# Nanobody substitutions at the surface of a PemK/MazF family toxin

A methionine is the only helical residue in the site considered here, which is otherwise built from strands and loops. The target is a type II toxin-antitoxin system PemK/MazF family toxin from Bacillota, and the binder is a 124-residue nanobody. All structures and outcomes come from computational prediction, so real binding may differ.

Target sequence: MTGKAYVSTFQYYDIRSKKMSFKSRPVLVIGQADTSDYVVLPISRVTNKANLDNYYDVPIDPTDAPKMNLKQLSYVRTHKQTVVNAASLTKEIIDFRTEYEEIYLKILSKVEEFQSDLIKNAI

Starting nanobody: QVQLVESGGGLVQAGGSLTLSCVASGRTSRLNYMGWFRQAPGKEREFVAAIDLIVGDTNYADSVKGRFTISRDDAKNTVYLQMNSLKPEETAVYYCAALTGYILSEEAKDYDYWGQGTQVTVSS

The two are predicted to dock like this:
């Protein structure tokens, strides 16, 4: 699973309906947290641009990664690591590491930098 | 190859209701969203509603929120649009559309498959 892009399901609280709901979004799997849990990076359009991080949101132009089939400019959010269960990884999109190695390594470099800063600030 | 066939259009009085149906056939496993657009005479196609085919999450244009409901029947590969409290300005051709992209879009140009359209006419 590591290095592959998946469609993942996420639970969220819908304030309007006052109940839990689900959404799906593409993610990039970058590691394993345990036997059944994986570390993923969300991929999204970041439609409210005030939420965009100019440093840690790595852009994926649809023309640069056509096999991702994203339709519009999207971002890998390297500062938004999430742990998901394998059962949430519902649909494999592509082997991102193999198909887009240069972008993949850039993404990992940003993750490494974010984690390094996190650790430095936690000491 | 995916085919989309709409039904349920027609003439209705203002304040009335209609249900549109869209049956998908062919290689439907590649679809991630299905939804509805509409086009009034002299205007561009505009987004109405879409449903996430994996989890059932729904999305609506602001102009129809609270009045329109999109739903699906997975067993029949069918998506429904329940339209309540219809207004004369909602007279349009309604199109079923399907999206193979992994992130929802409200732009018609991003949708991969289209039905032939069904006319909805709301009389005052």
């Amino acid at each position: 699973m590591t290095g592959k892009a998946y469609v993942s399901t996420f639970q969220y609280y819908d304030i309007r309906s006052k109940k839990m709901s689900f959404k799906s979004r593409p993610v990039l799997v970058i590691g394993q947290a345990d036997t059944s849990d994986y570390v993923v990076l969300p991929i999204s359009r970041v439609t409210n641009k005030a939420n965009l991080d100019n440093y840690y949101d790595v852009p994926i132009d649809p023309t640069d990664a056509p096999k991702m089939n994203l339709k519009q400019l999207s971002y890998v959010r390297t500062h938004k690591q999430t742990v998901v269960n394998a059962a949430s990884l519902t649909k494999e999109i592509i082997d991102f590491r193999t198909e887009y190695e240069e972008i993949y390594l850039k993404i990992l470099s940003k993750v490494e930098e974010f984690q390094s800063d996190l650790i430095k600030n936690a000491i | 190859q995916v085919q989309l066939v709409e039904s349920g259009g027609g003439l209705v009085q203002a304040g009335g209701s209609l249900t549109l149906s869209c049956v998908a056939s062919g290689r439907t496993s590649r679809l991630n969203y299905m939804g509805w657009f509409r086009q009034a005479p002299g205007k561009e196609r505009e987004f109405v509603a879409a449903i996430d085919l994996i989890v059932g999450d729904t999305n609506y244009a602001d102009s129809v929120k609270g009045r329109f409901t999109i739903s699906r029947d997975d067993a029949k590969n069918t998506v429904y649009l329940q339209m309540n409290s219809l207004k004369p300005e909602e007279t349009a051709v309604y199109y079923c559309a399907a999206l193979t992209g992994y992130i929802l879009s409200e732009e018609a140009k991003d949708y991969d498959y289209w039905g032939q359209g069904t006319q909805v006419t709301v009389s005052s």

Numbering is sequential along each chain, not by an antibody scheme. Substitutions are always in the binder, and each candidate is made from, and compared with, the best design so far.

## 1. Candidate D52Y/V55N/S105E

In CDR2, Asp52 hydrogen-bonds to target Ser24, and Val55 rests against target Thr9, Phe22 and Lys23. In CDR3, Ser105 hydrogen-bonds to target Gln72. The triple substitution scores far below the starting design and yields no reliable pose. Added bulk at 52 or polarity at 55 could be responsible, but the effects cannot be separated.

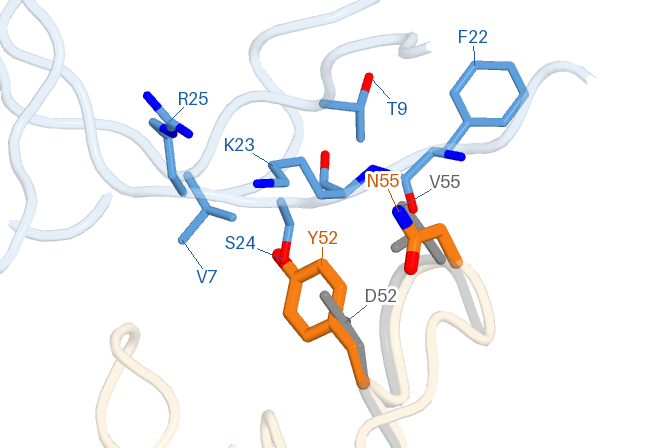
D52Y and V55N overlaid on the earlier pose near target Phe22, Lys23 and Ser24, with old side chains gray, new ones orange and target residues blue. Throughout, dashed lines are the polar contacts of just the one model drawn; the text counts only contacts that most of the models share.

## 2. Candidate E107D

Glu107 in CDR3 only grazes target Gln72. With aspartate there, the modelled interaction gets much weaker. The complex cannot be placed with confidence; the shorter acid may lack the necessary reach, although so slight a contact hardly explains the loss.

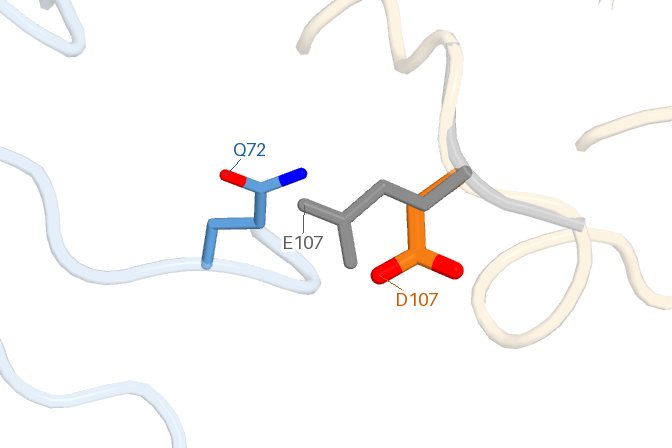
E107D overlaid on the earlier pose beside target Gln72.

## 3. Candidate S29D

Ser29 in CDR1 makes a backbone hydrogen bond to target Lys91. The candidate is expected to be a stronger binder, and S29D is carried forward. The backbone bond persists, and binder Asp52 gains a bond to the backbone of target Ser24. Negative charge near a lysine may help, though no salt bridge appears.

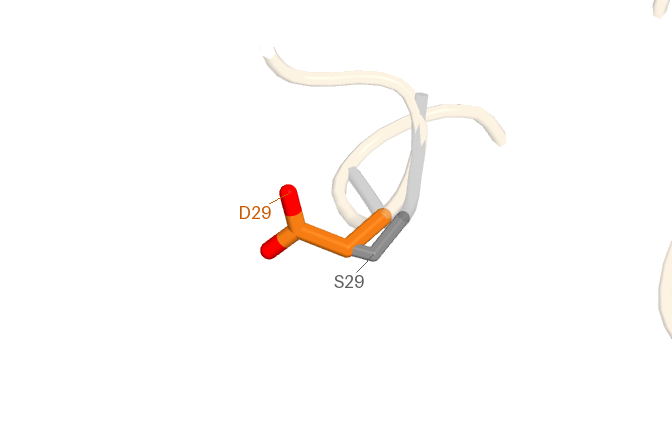
S29D, with no target residue close enough to be drawn.

## 4. Candidate D57Y

Asp57 in CDR2 hydrogen-bonds to target Tyr12. The tyrosine variant scores far below the best design so far, and its position on the target is uncertain. A large ring probably cannot replace a compact hydrogen-bond acceptor here.

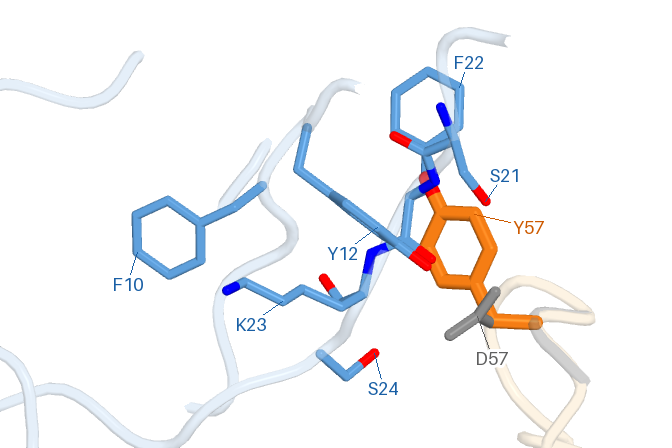
D57Y overlaid on the earlier pose near target Tyr12, Phe22 and Lys23.

## 5. Candidate L104P

Leu104 in CDR3 brushes target Arg45. With proline, the modelled interaction gets stronger, and the substitution is kept. Pro104 lies against target Arg25, while binder Tyr33 gains a hydrogen bond to the backbone of target Ser24. Proline restricts backbone rotation and may hold the loop in a shape that suits this surface.

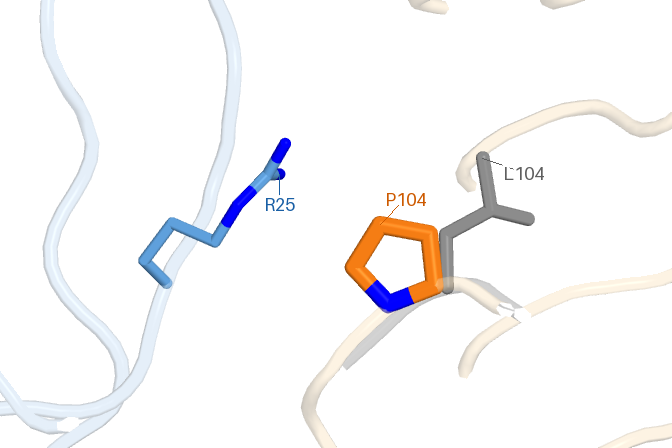
L104P beside target Arg25.

## 6. Candidate I54R

Ile54 in CDR2 makes a hydrophobic contact with target Val7. Arginine is expected to give a much weaker binder. No dependable pose emerges, perhaps because a long, charged side chain fits poorly beside the valine.

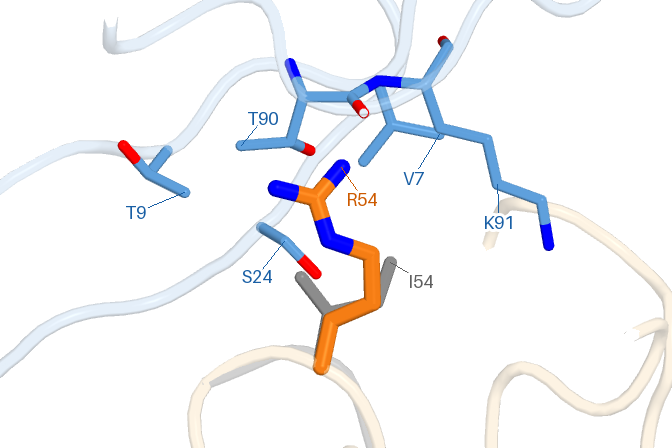
I54R overlaid on the earlier pose near target Val7, Ser24 and Lys91.

## 7. Candidate T58P

Thr58 in CDR2 has no lasting contact with the target. The candidate scores about level with the best design so far and is not adopted. Pro58 also stays clear of the target, which probably explains the tolerance.

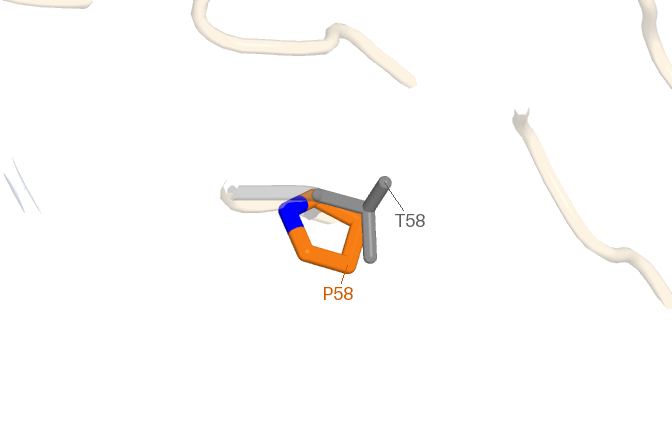
T58P, with no target residue within drawing range.

## 8. Candidate I54V/E107Q/D110E

Ile54 contacts target Val7. In CDR3, Glu107 now hydrogen-bonds to target Gln72, as does Asp110, which also lies against target Lys71. Together these conservative substitutions make the modelled interaction much weaker. With no trustworthy pose, the loss cannot be assigned to the smaller side chain, the removed charge or the longer acid.

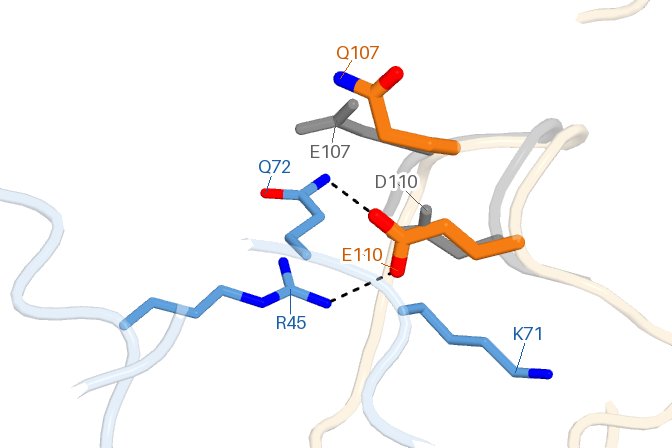
D110E and E107Q near target Arg45, Lys71 and Gln72.

## 9. Candidate I54T

Threonine, also branched but smaller and polar, replaces the isoleucine that meets target Val7. The result scores far below the best design so far. Thr54 only skims target Ser24 and Thr90, and a contact gained between binder Ile103 and target Leu70 does not compensate. Lost packing against Val7 may contribute.

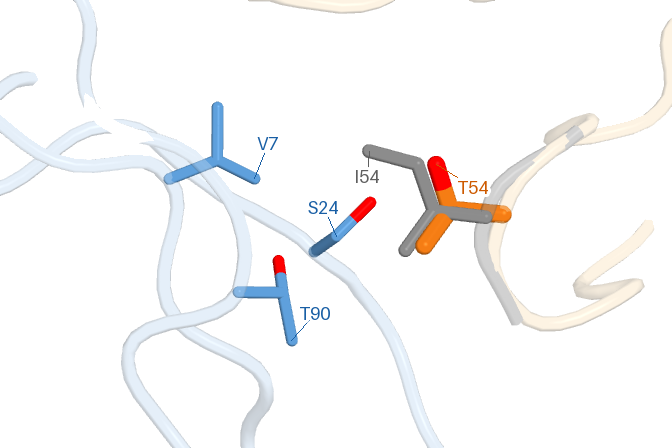
I54T near target Val7, Ser24 and Thr90.

## 10. Candidate I54E

Here an acid takes the place of Ile54 beside target Val7. This candidate is expected to be a much weaker binder, and it has no well-supported pose. Since arginine also fared badly, long charged side chains of either sign seem unsuited to this position.

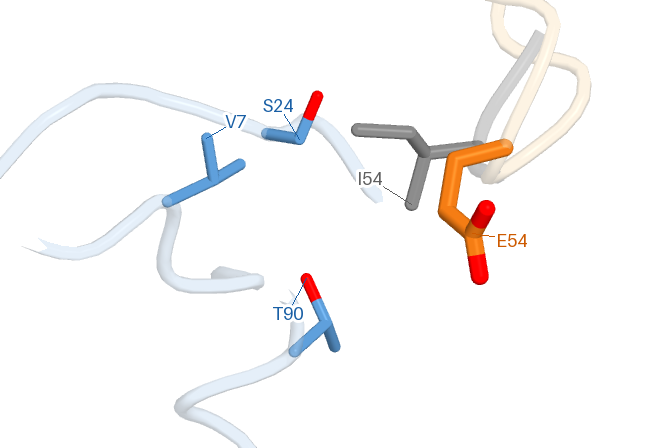
I54E overlaid on the earlier pose near target Val7, Ser24 and Thr90.

## 11. Candidate D29E/D57E/L99Y

Asp29 by now only grazes target Lys91. Asp57 bonds to target Tyr12 and rests against it and Phe22, while Leu99 in CDR3 leans on target Lys71. The modelled interaction gets weaker.

Glu29 and Tyr99 keep their predecessors' contacts, but Glu57 leaves Tyr12, meeting target Lys23 and forming a salt bridge with target Arg25. Binder Tyr33 and Asp52 lose their bonds to the Ser24 backbone, and Glu107 loses its bond to Gln72. These losses plausibly outweigh the salt bridge, though no single substitution can be blamed.

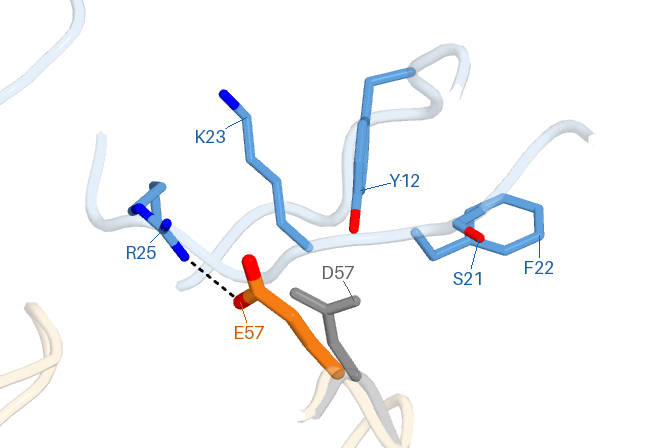
D57E among target Tyr12, Phe22, Lys23 and Arg25.

## 12. Candidate E107M

Glu107 hydrogen-bonds to target Gln72. Methionine, similar in length but nonpolar, scores far below it. Met107 makes only marginal contact with Gln72. Taken with the aspartate result, this suggests that the position needs both reach and a polar, probably acidic, tip.

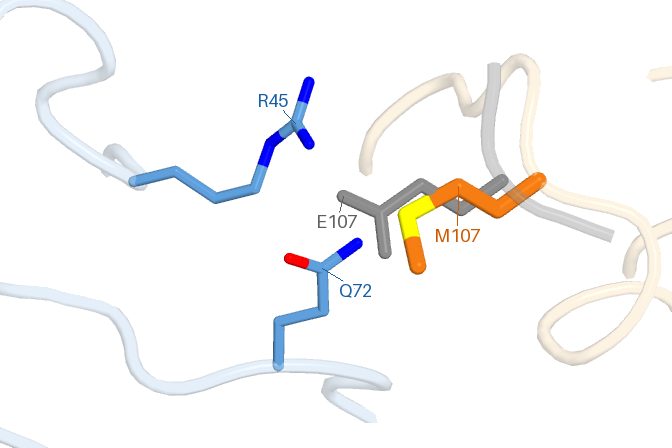
E107M near target Arg45 and Gln72.

## 13. Candidate Y33W

Tyr33 in CDR1 hydrogen-bonds to the backbone of target Ser24. A much weaker binder is expected with tryptophan. Trp33 merely brushes target Arg25, binder Asp52 loses its own bond to the Ser24 backbone, and Asp57 no longer packs against target Tyr12. The larger ring, lacking a hydroxyl, probably disturbs the neighboring CDR2 contacts.

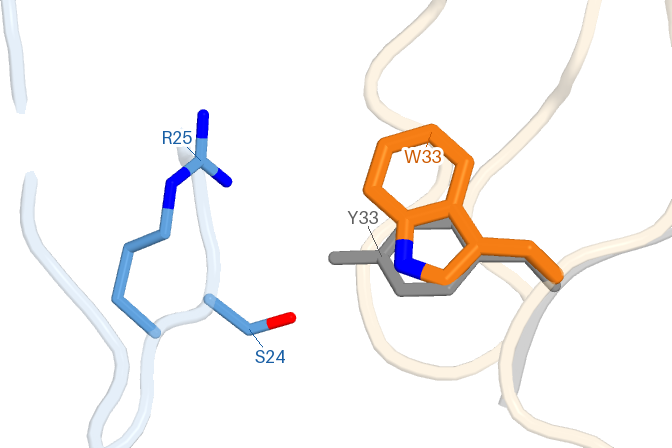
Y33W beside target Ser24 and Arg25.

## 14. Candidate V55T

Val55 sits against target Thr9, Phe22 and Lys23, and threonine exchanges one of its methyl groups for a hydroxyl. The modelled interaction becomes much weaker, and the pose is unresolved. Because the shape hardly changes, polarity is the likely cause, which would also fit the earlier candidate containing V55N.

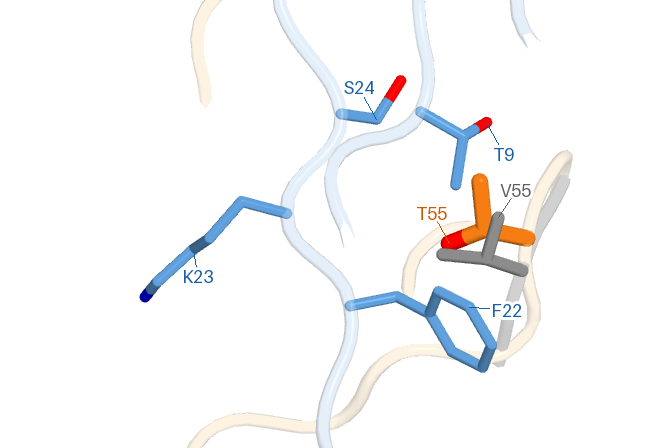
V55T overlaid on the earlier pose near target Thr9, Phe22 and Lys23.

## 15. Candidate I54R/T58P/K109N

Ile54 contacts target Val7, Thr58 has no stable partner, and Lys109 in CDR3 lightly touches target Gln72. The combination scores far below the best design so far, without a convincing pose. I54R did likewise alone and could account for this; the effect of K109N remains unknown.

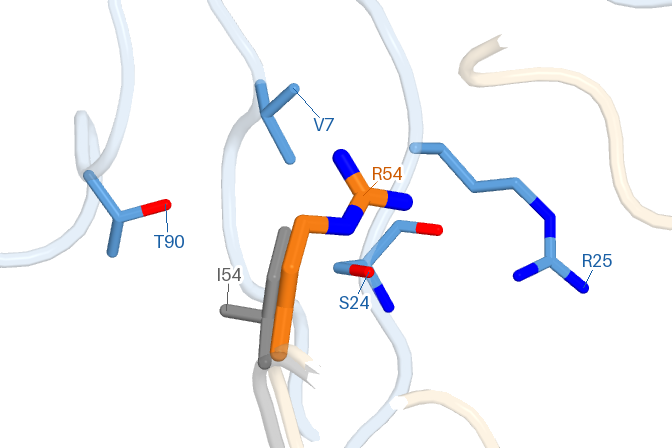
I54R overlaid on the earlier pose near target Val7, Ser24 and Arg25.

## 16. Candidate T100S

Thr100 in CDR3 hydrogen-bonds to target Asn69 through both backbone and side chain. Serine is expected to make a weaker binder. The bonds survive, so the contacts do not explain the decline, although threonine's methyl group may help steady the loop.

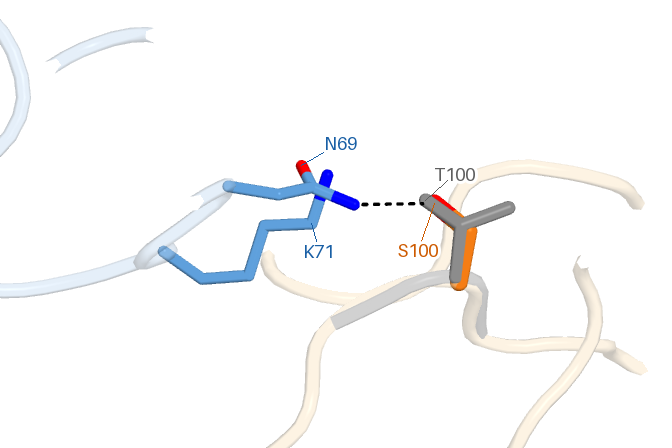
T100S near target Asn69 and Lys71.

## 17. Candidate R30I/L31I/I54H

Arg30 and Leu31 in CDR1 make no persistent target contact, whereas Ile54 meets target Val7. This candidate scores above the best design so far, and all three substitutions are kept.

The new isoleucines remain out of contact, His54 only grazes target Ser24 and Lys91, and binder Asn32 loses its hydrogen bond to Lys91. The contacts therefore do not explain the gain, and no substitution can be credited alone. Packing between position 54 and Val7 is evidently dispensable in this combination.

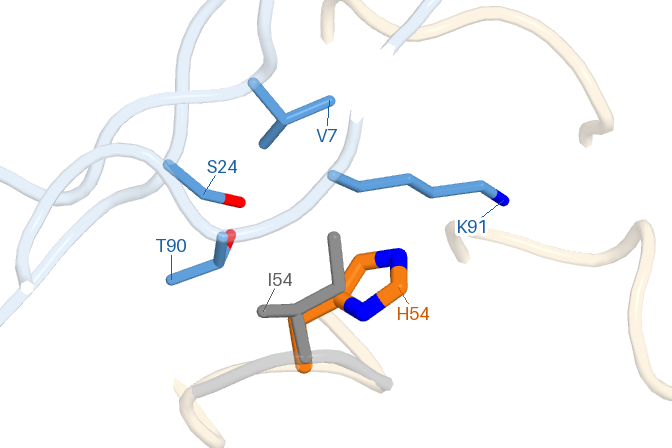
I54H near target Val7, Ser24, Thr90 and Lys91.

## What the predictions favor

The best design overall carries S29D/R30I/L31I/I54H/L104P. It has a confidently predicted interface and is expected to be a much stronger binder than the starting nanobody.

Final sequence: QVQLVESGGGLVQAGGSLTLSCVASGRTDIINYMGWFRQAPGKEREFVAAIDLHVGDTNYADSVKGRFTISRDDAKNTVYLQMNSLKPEETAVYYCAALTGYIPSEEAKDYDYWGQGTQVTVSS

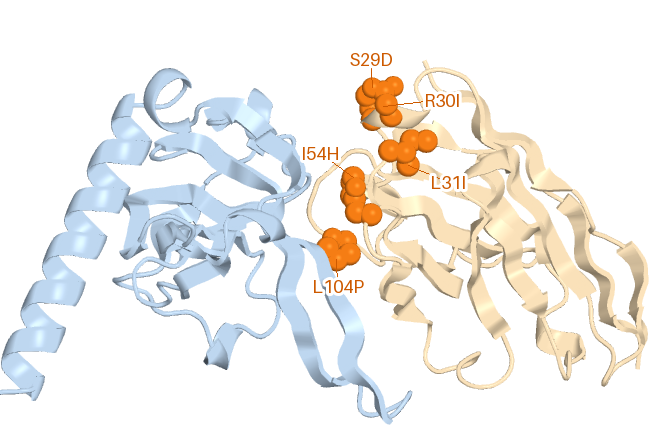
The final complex, with the target pale blue, the binder pale orange and side chains that differ from the start as orange spheres.

Along the target's strands, the predictions favor a close fit with specific hydrogen bonds. Binder Tyr33 and Asp52 engage target Ser24, the short acid Asp57 meets Tyr12, and nonpolar Val55 covers Thr9, Phe22 and Lys23.

In CDR3, aromatic Tyr102 contacts target Val7, Pro26, Met68, Asn69 and Ile93, while Ile103 lies against Pro26, Ser44 and Arg45. Neither was varied, so their importance is inferred from contacts alone. Proline is favored at binder position 104, against target Arg25, and threonine at 100, against target Asn69.

The target's basic and polar loop residues are met largely by acids. Binder Glu107 forms a salt bridge with Arg45 and bonds to Gln72, Asp110 also bonds to Gln72, and Asp112 pairs with Lys71, against which Leu99 rests. Aspartate is also preferred to serine at binder position 29.

The predictions argue against larger side chains at 33 and 57, polarity at 55, and a shorter or nonpolar residue at 107. At 54 they disfavor arginine, glutamate and threonine, while histidine is supported only in the company of Ile30 and Ile31.